An arginine on a loop stands out at this binding site, a long, positively charged side chain beside a helical surface rich in alanine and threonine. It belongs to the target, a DUF982 domain-containing protein from Mesorhizobium. The binder is a helical minibinder of 90 residues. Every structure and outcome here is computed, and no binding has been measured.

Target sequence: MRDRMFFTPVAVSVGAGHKRMIASLSDMHEFLTEFPPSRRRLSYGAAVRACEAARAEEIAAESARDALITFAVTAGILWPADQPIVSVKPAVRGHSGFAG

Starting binder: SSFPEMVADAAEEIIRLAKNGGGDVSAAQDKFREVAKKIRSKRDFYLYLDSISILVRNSGLSKEVKEKLDAFFEEELKAVKTRHFPEDDQ

Here is the predicted structure of the unmutated complex.
Amino acid sequence: MRDRMFFTPVAVSVGAGHKRMIASLSDMHEFLTEFPPSRRRLSYGAAVRACEAARAEEIAAESARDALITFAVTAGILWPADQPIVSVKPAVRGHSGFAG
Amino acid sequence: SSFPEMVADAAEEIIRLAKNGGGDVSAAQDKFREVAKKIRSKRDFYLYLDSISILVRNSGLSKEVKEKLDAFFEEELKAVKTRHFPEDDQ
Repeated sequence: MRDRMFFTPVAVSVGAGHKRMIASLSDMHEFLTEFPPSRRRLSYGAAVRACEAARAEEIAAESARDALITFAVTAGILWPADQPIVSVKPAVRGHSGFAG
Repeated sequence: SSFPEMVADAAEEIIRLAKNGGGDVSAAQDKFREVAKKIRSKRDFYLYLDSISILVRNSGLSKEVKEKLDAFFEEELKAVKTRHFPEDDQ
């Protein structure tokens, strides 16, 4: 399976002030596999499906990255310094211009 | 509840309502708007809208329901320019 890189890594908090960088579909898959089952909500399933679809080349890797960001937001684990300092619109448009 | 929990809860309910609406998305749209009223900044509104849109796209909802909701999200995105947010008044 070809590993595809994100243009910009996603930084997430993994507890106790520890930062984890997710830079590729392989990193995303590994992270999701390690994520505690007891904390898996709707966005986890969506991220897993997006990762699988991107690895199968059915969607762009950046589309899987958007699903990872949504998962990180809704799980409360997105690293604070990697959130955009404000534009009132997303600097990376997750739904605009993507296949779908 | 926290912003992450509010968005996660909203997504689950919006998708449940859309799935159970028999092709009618009005209950899901109303839930989206209800939660949107609690959002205090334009930045958080964009995060909310993007999160819900992405979760709908990656859901098990029918193509027809996804298309109706995507059209609704596009109208909400256009309208955000004129929407009032309490924290942006500071």

That arginine is target R41, and in the starting model it forms salt bridges with D9 and E12 on binder helix 1. The same helix touches target L42, T74 and G76, while binder helix 3 lies against target residues including S43, A46, A67 and T70. Each mutant is made from the current lead, the best design so far, and compared with it.

## Mutant 1: D50R

What does the charge reversal D50R do in binder helix 3? The mutant scores far above the starting design and becomes the current lead. D50 only grazes target T70 and H95, whereas R50 forms a salt bridge with target D66, and the binder shifts position. The likely benefit is a long, positive side chain that can reach the target's carboxylate.

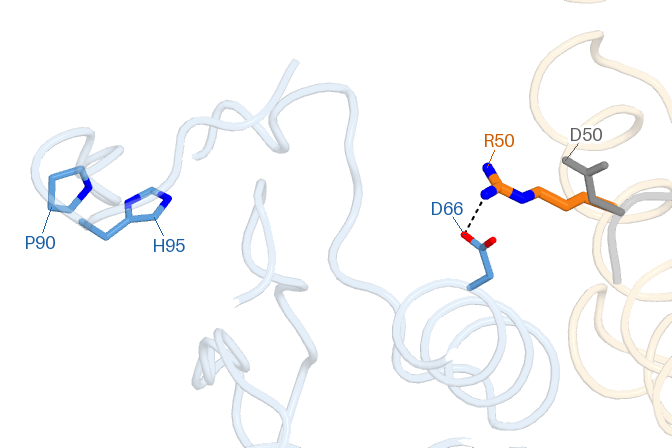
D50R is shown with target D66, P90 and H95, with the old side chain gray, the new one orange and target residues blue. Throughout, dashed lines are the polar contacts of just the one model drawn; the discussion ignores those that don't recur across predictions.

## Mutant 2: S51A and A79G

How does the binder fare with S51A in helix 3 and A79G in helix 4? The pair scores below the current lead and is dropped. S51 brushes target T70 and V73, and A51 brushes only T70. Position 79 has no lasting target contact either way. The lost hydroxyl may matter, or glycine may loosen helix 4, but the effects cannot be separated.

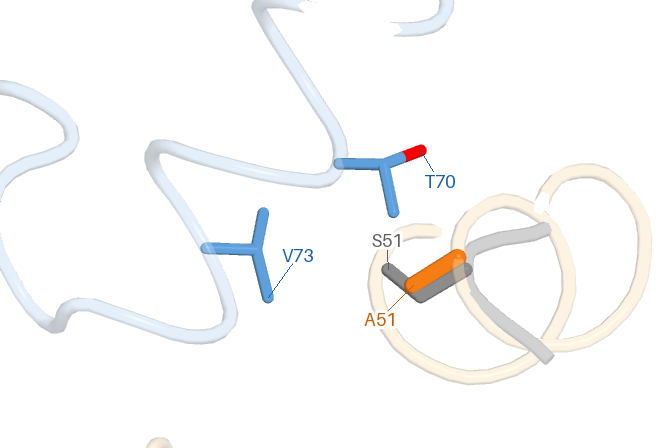
S51A is shown beside target T70 and V73.

## Mutant 3: R43W

What follows when R43W puts an aromatic ring on binder helix 3? This mutant scores far below the current lead, so R43 stays. Although R43 hydrogen-bonds to target Q83 in the starting design, it has no consistent partner in the current lead. Yet with W43 the binder cannot be placed reliably. The contacts do not explain this result.

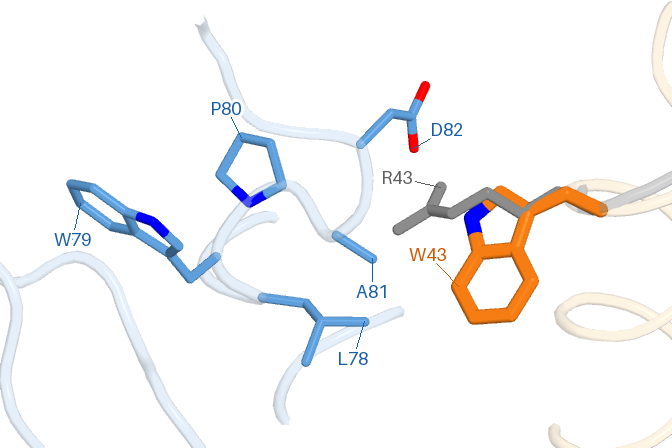
R43W is overlaid on the earlier design's pose, with target L78, W79, P80, A81 and D82.

## Mutant 4: D9K

Where does D9K, a charge reversal in binder helix 1, rank? It scores far below the current lead and is discarded. D9 forms a salt bridge with target R41, while the lysine mutant has no dependable docking arrangement. Replacing an attractive charge with one that repels the arginine is the probable cause.

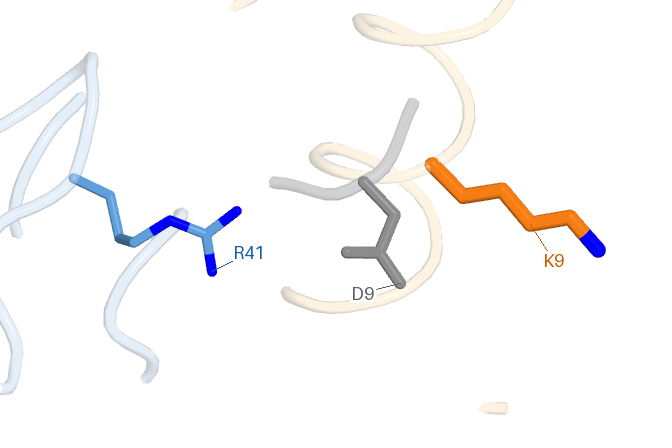
D9K is shown with target R41.

## Mutant 5: I54D

How does binder helix 3 respond to I54D? The result scores far below the current lead and is set aside. I54 rests against target D66 and T70, and with aspartate the binder's placement becomes uncertain. The change plausibly both removes nonpolar packing and brings a negative charge near target D66.

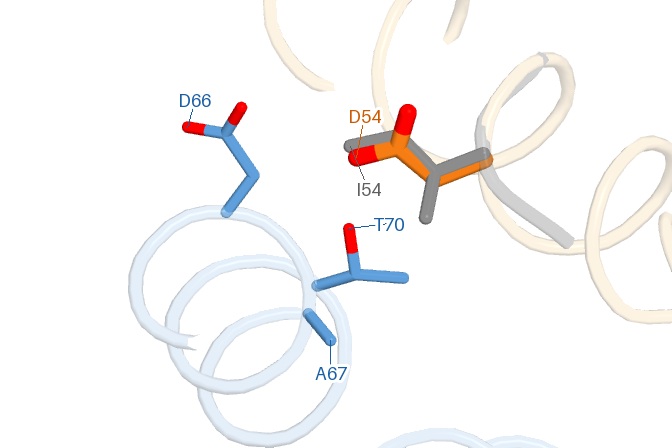
I54D is laid onto the earlier design's pose beside target D66, A67 and T70.

## Mutant 6: I15V

What comes of shortening a side chain in binder helix 1 with I15V? Valine scores below the current lead, and isoleucine is retained. I15 only skims target L42, whereas V15 sits against it in a shifted pose. The closer contact does not account for the decline, and shows that a local gain need not improve the whole design.

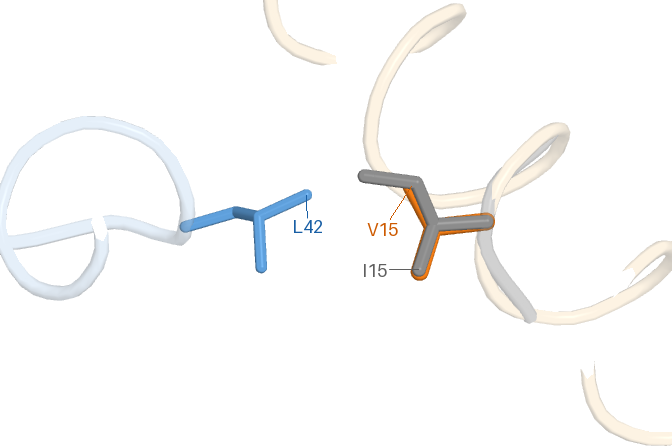
I15V is shown with target L42, the old binder laid onto the new pose.

## Mutant 7: I54V and L77E

What happens when I54V in binder helix 3 accompanies L77E in helix 4? Together they score above the current lead, and both are carried forward with D50R. I54 contacts target D66 and T70; V54 keeps these and adds target A67 as the pose adjusts. Neither L77 nor E77 engages the target steadily. A smaller nonpolar side chain may fit the target helix better, though neither change can be credited alone.

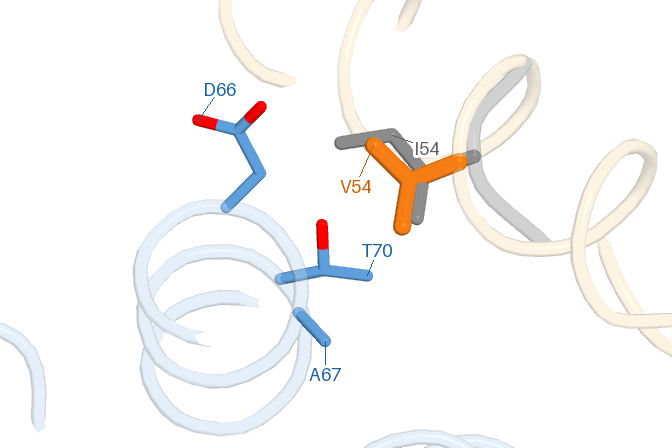
I54V is shown against target D66, A67 and T70.

## Mutant 8: L47D

What is the effect of L47D in binder helix 3? It scores below the current lead and is not kept. L47 lightly touches target V73 and L78, but D47 holds no stable contact and the binder moves. A short, charged side chain is probably a poor partner for those hydrophobic residues.

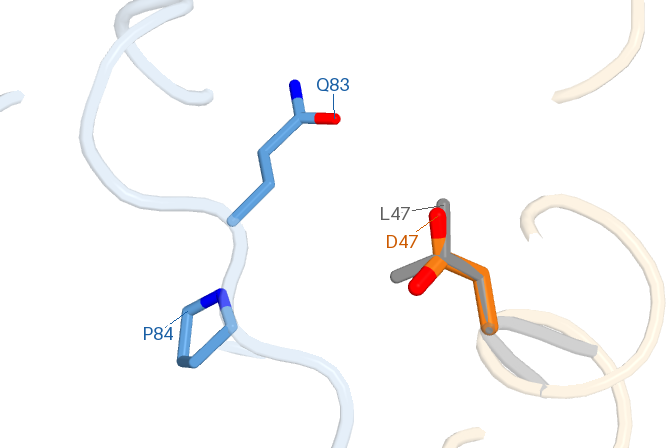
L47D is shown with target Q83 and P84, the old binder superimposed on the new pose.

## Mutant 9: V7Q

How does V7Q in binder helix 1 compare? Glutamine scores far below the current lead, so valine remains. V7 lies against target T74, while the mutant finds no convincing position on the target. Threonine offers a methyl group for close packing, which may suit compact valine better than a longer, polar amide.

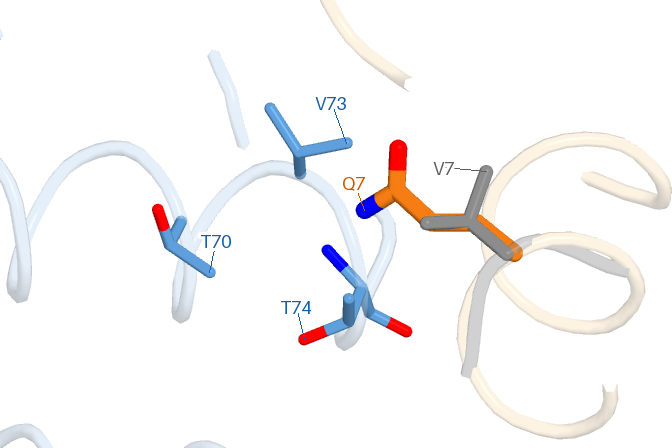
V7Q is overlaid on the earlier design's pose near target T70, V73 and T74.

## Mutant 10: S51R and L55Y

What do S51R and L55Y do together in binder helix 3? The combination scores far below the current lead and is rejected. S51 makes glancing contact with target T70 and V73, and L55 nestles against target S43 and T70. With both enlarged, the modelled complex is unreliable. Crowding around target T70 is a reasonable guess, and either change could be responsible.

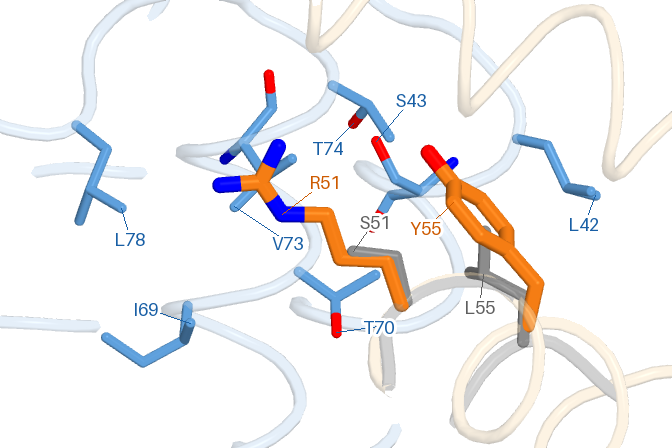
S51R and L55Y are laid onto the earlier design's pose, with target residues including L42, S43, T70 and V73.

## Mutant 11: L55D

How does L55D, alone in binder helix 3, turn out? It scores far below the current lead, which keeps its leucine. L55 packs against target S43 and T70, but no trustworthy pose emerges with D55. Although both target residues carry hydroxyls, this spot appears to prefer a nonpolar partner, perhaps because burying a carboxylate is costly.

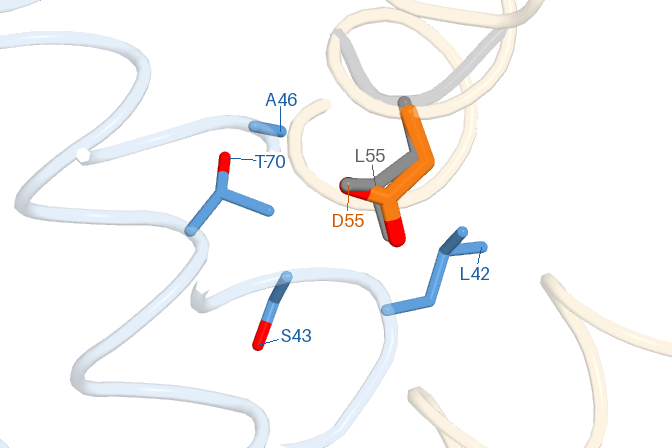
L55D is superimposed on the earlier design's pose with target L42, S43, A46 and T70.

## Mutant 12: N58K

What does N58K bring to binder helix 3? The lysine mutant scores far below the current lead and goes no further. N58 makes a backbone hydrogen bond with target R49, whereas K58 leaves the docking unresolved. Lysine may be too long for the space, or its charge may be repelled by that arginine.

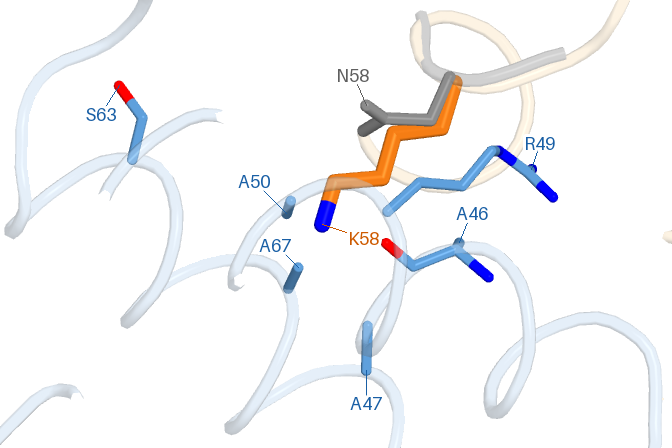
N58K is overlaid on the earlier design's pose among target residues including A46, R49, A50 and A67.

## Mutant 13: V7Y and L47F

Where do two aromatic changes, V7Y in binder helix 1 and L47F in helix 3, leave the design? It scores far below the current lead, and neither is adopted. V7 meets target T74 and L47 grazes target V73 and L78, but the mutant has no well-defined placement. The rings may be too bulky. That would agree with V7Q if position 7 needs a compact residue, though L47F is not tested alone.

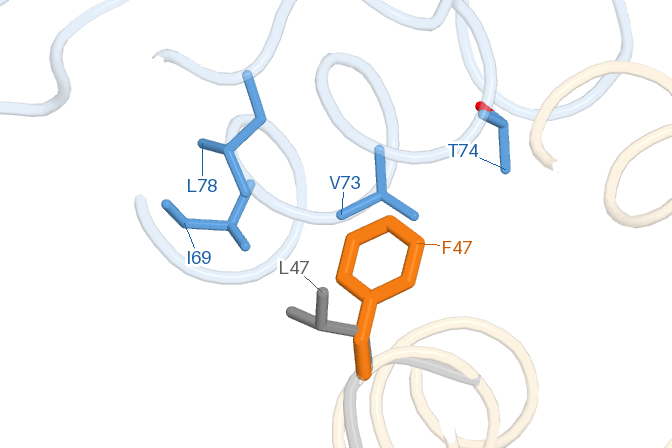
L47F is laid onto the earlier design's pose with target I69, V73, T74 and L78.

## Mutant 14: A8V and R50E

What results from A8V in binder helix 1 with R50E in helix 3? This pair scores far below the current lead and is dropped. A8 touches target T74, and in the shifted pose V8 reaches target R41 as well. Meanwhile, the salt bridge from R50 to target D66 gives way to neighbouring negative charges. That repulsion is the likelier cause, consistent with D50R, but A8V may contribute.

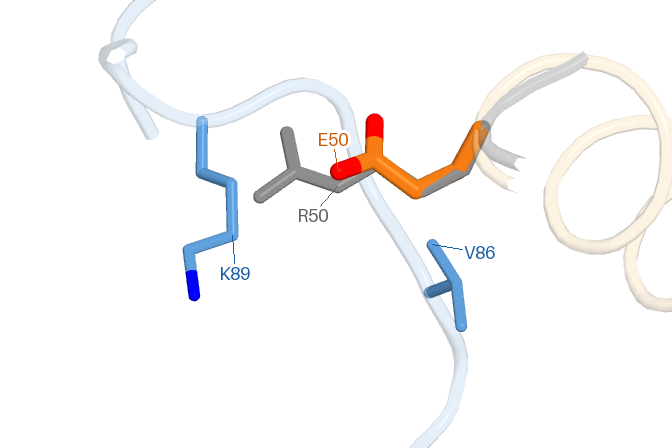
R50E is shown with target V86 and K89, the old binder laid onto the new pose.

## Mutant 15: A8E and D9W

How do the adjacent changes A8E and D9W in binder helix 1 fare? They score far below the current lead, and both are discarded. Position 8 trades its contact with target T74 for packing and a salt bridge with target R41. W9 loses the bridge that D9 makes to that arginine and finds no steady partner.

Elsewhere, binder E12 loses both its bridge to target R41 and its contact with target L42. Binder V7 gains packing against target V73, and binder L47 against target V73 and L78. The new contacts apparently cannot replace the original arrangement of acids around the arginine.

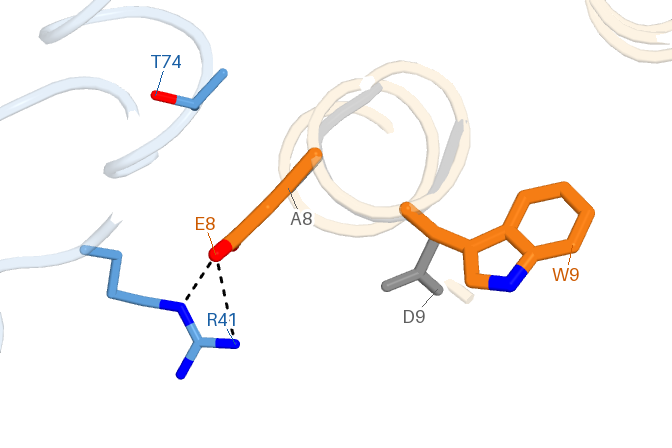
A8E and D9W are shown with target R41 and T74, the old binder overlaid on the new pose.

## Mutant 16: N58S

What does N58S do in binder helix 3? Serine scores above the current lead, and this mutant takes its place. S58 keeps the backbone hydrogen bond with target R49, adds further hydrogen bonding to that residue and settles against target A46. The pose shifts, and binder S51 now packs against target T70. A small, neutral, polar side chain seems to allow a closer fit, which also agrees with the lysine result.

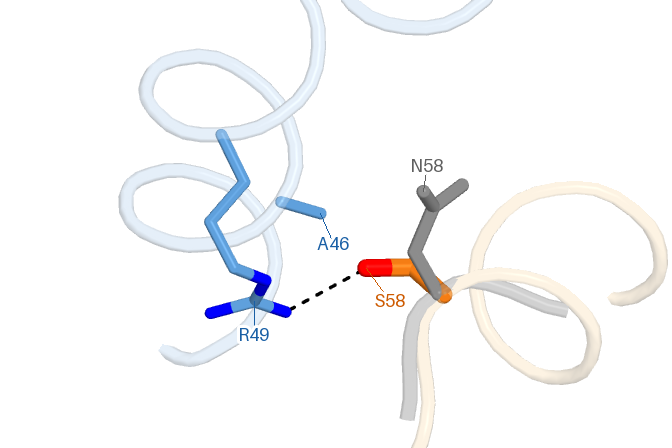
N58S is shown with target A46 and R49.

## Mutant 17: N20K and S51V

What is the outcome of N20K in binder helix 1 plus S51V in helix 3? The mutant scores below the current lead and is not retained. Position 20 has no persistent target contact in either form. S51 contacts target T70, and V51 adds target V73, but the pose moves: binder V7 loses its packing with target T74, and binder V54 with target D66 and A67. Valine may wedge these surfaces apart, although an effect of N20K cannot be excluded.

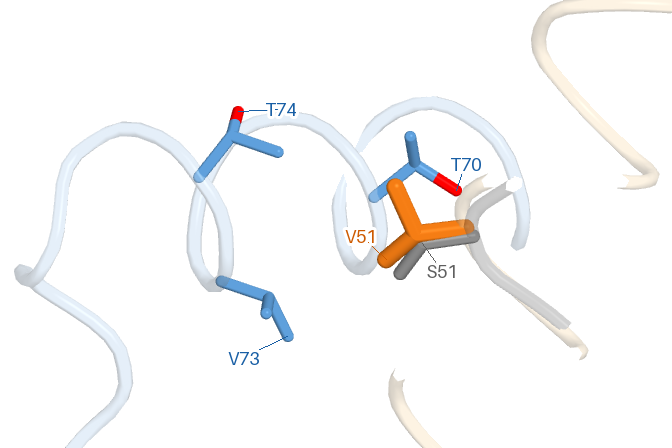
S51V is shown with target T70, V73 and T74, the old binder superimposed on the new pose.

## What the predictions favor

The best design overall is mutant 16, which carries D50R, I54V, N58S and L77E. It scores far above the starting design, and its interface is predicted with confidence.

Final binder: SSFPEMVADAAEEIIRLAKNGGGDVSAAQDKFREVAKKIRSKRDFYLYLRSISVLVRSSGLSKEVKEKLDAFFEEEEKAVKTRHFPEDDQ

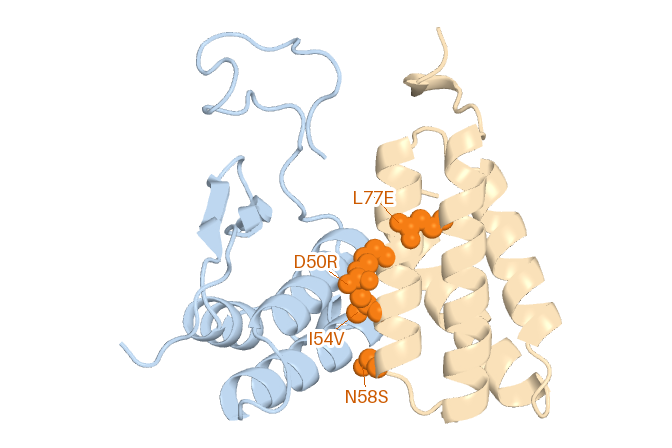
The whole final complex is shown with the target pale blue, the binder pale orange and the side chains that differ from the start as orange spheres.

The predictions favor complementary charges at two places. Acidic residues at binder positions 9 and 12 pair with target R41, and arginine at binder position 50 pairs with target D66.

They also favor modestly sized side chains along the target's threonine-bearing helix. On binder helix 1, P4, V7 and A8 gather around target T74. On helix 3, nonpolar L47 covers target V73 and L78, V54 meets target D66, A67 and T70, and L55 meets target S43 and T70. Serine suits binder position 58, beside target A46 and R49. It also remains the choice at position 51, although every alternative there comes with a second change. Binder R43 and I15 are worth keeping, for reasons the contacts leave unclear.

For predicted binding, the changes to avoid are like charges facing target R41, R49 or D66, aspartate at binder positions 47, 54 or 55, and long or bulky replacements at position 7. Added bulk around target T70 is also suspect, as is any new contact that comes at the expense of the surrounding packing and salt bridges.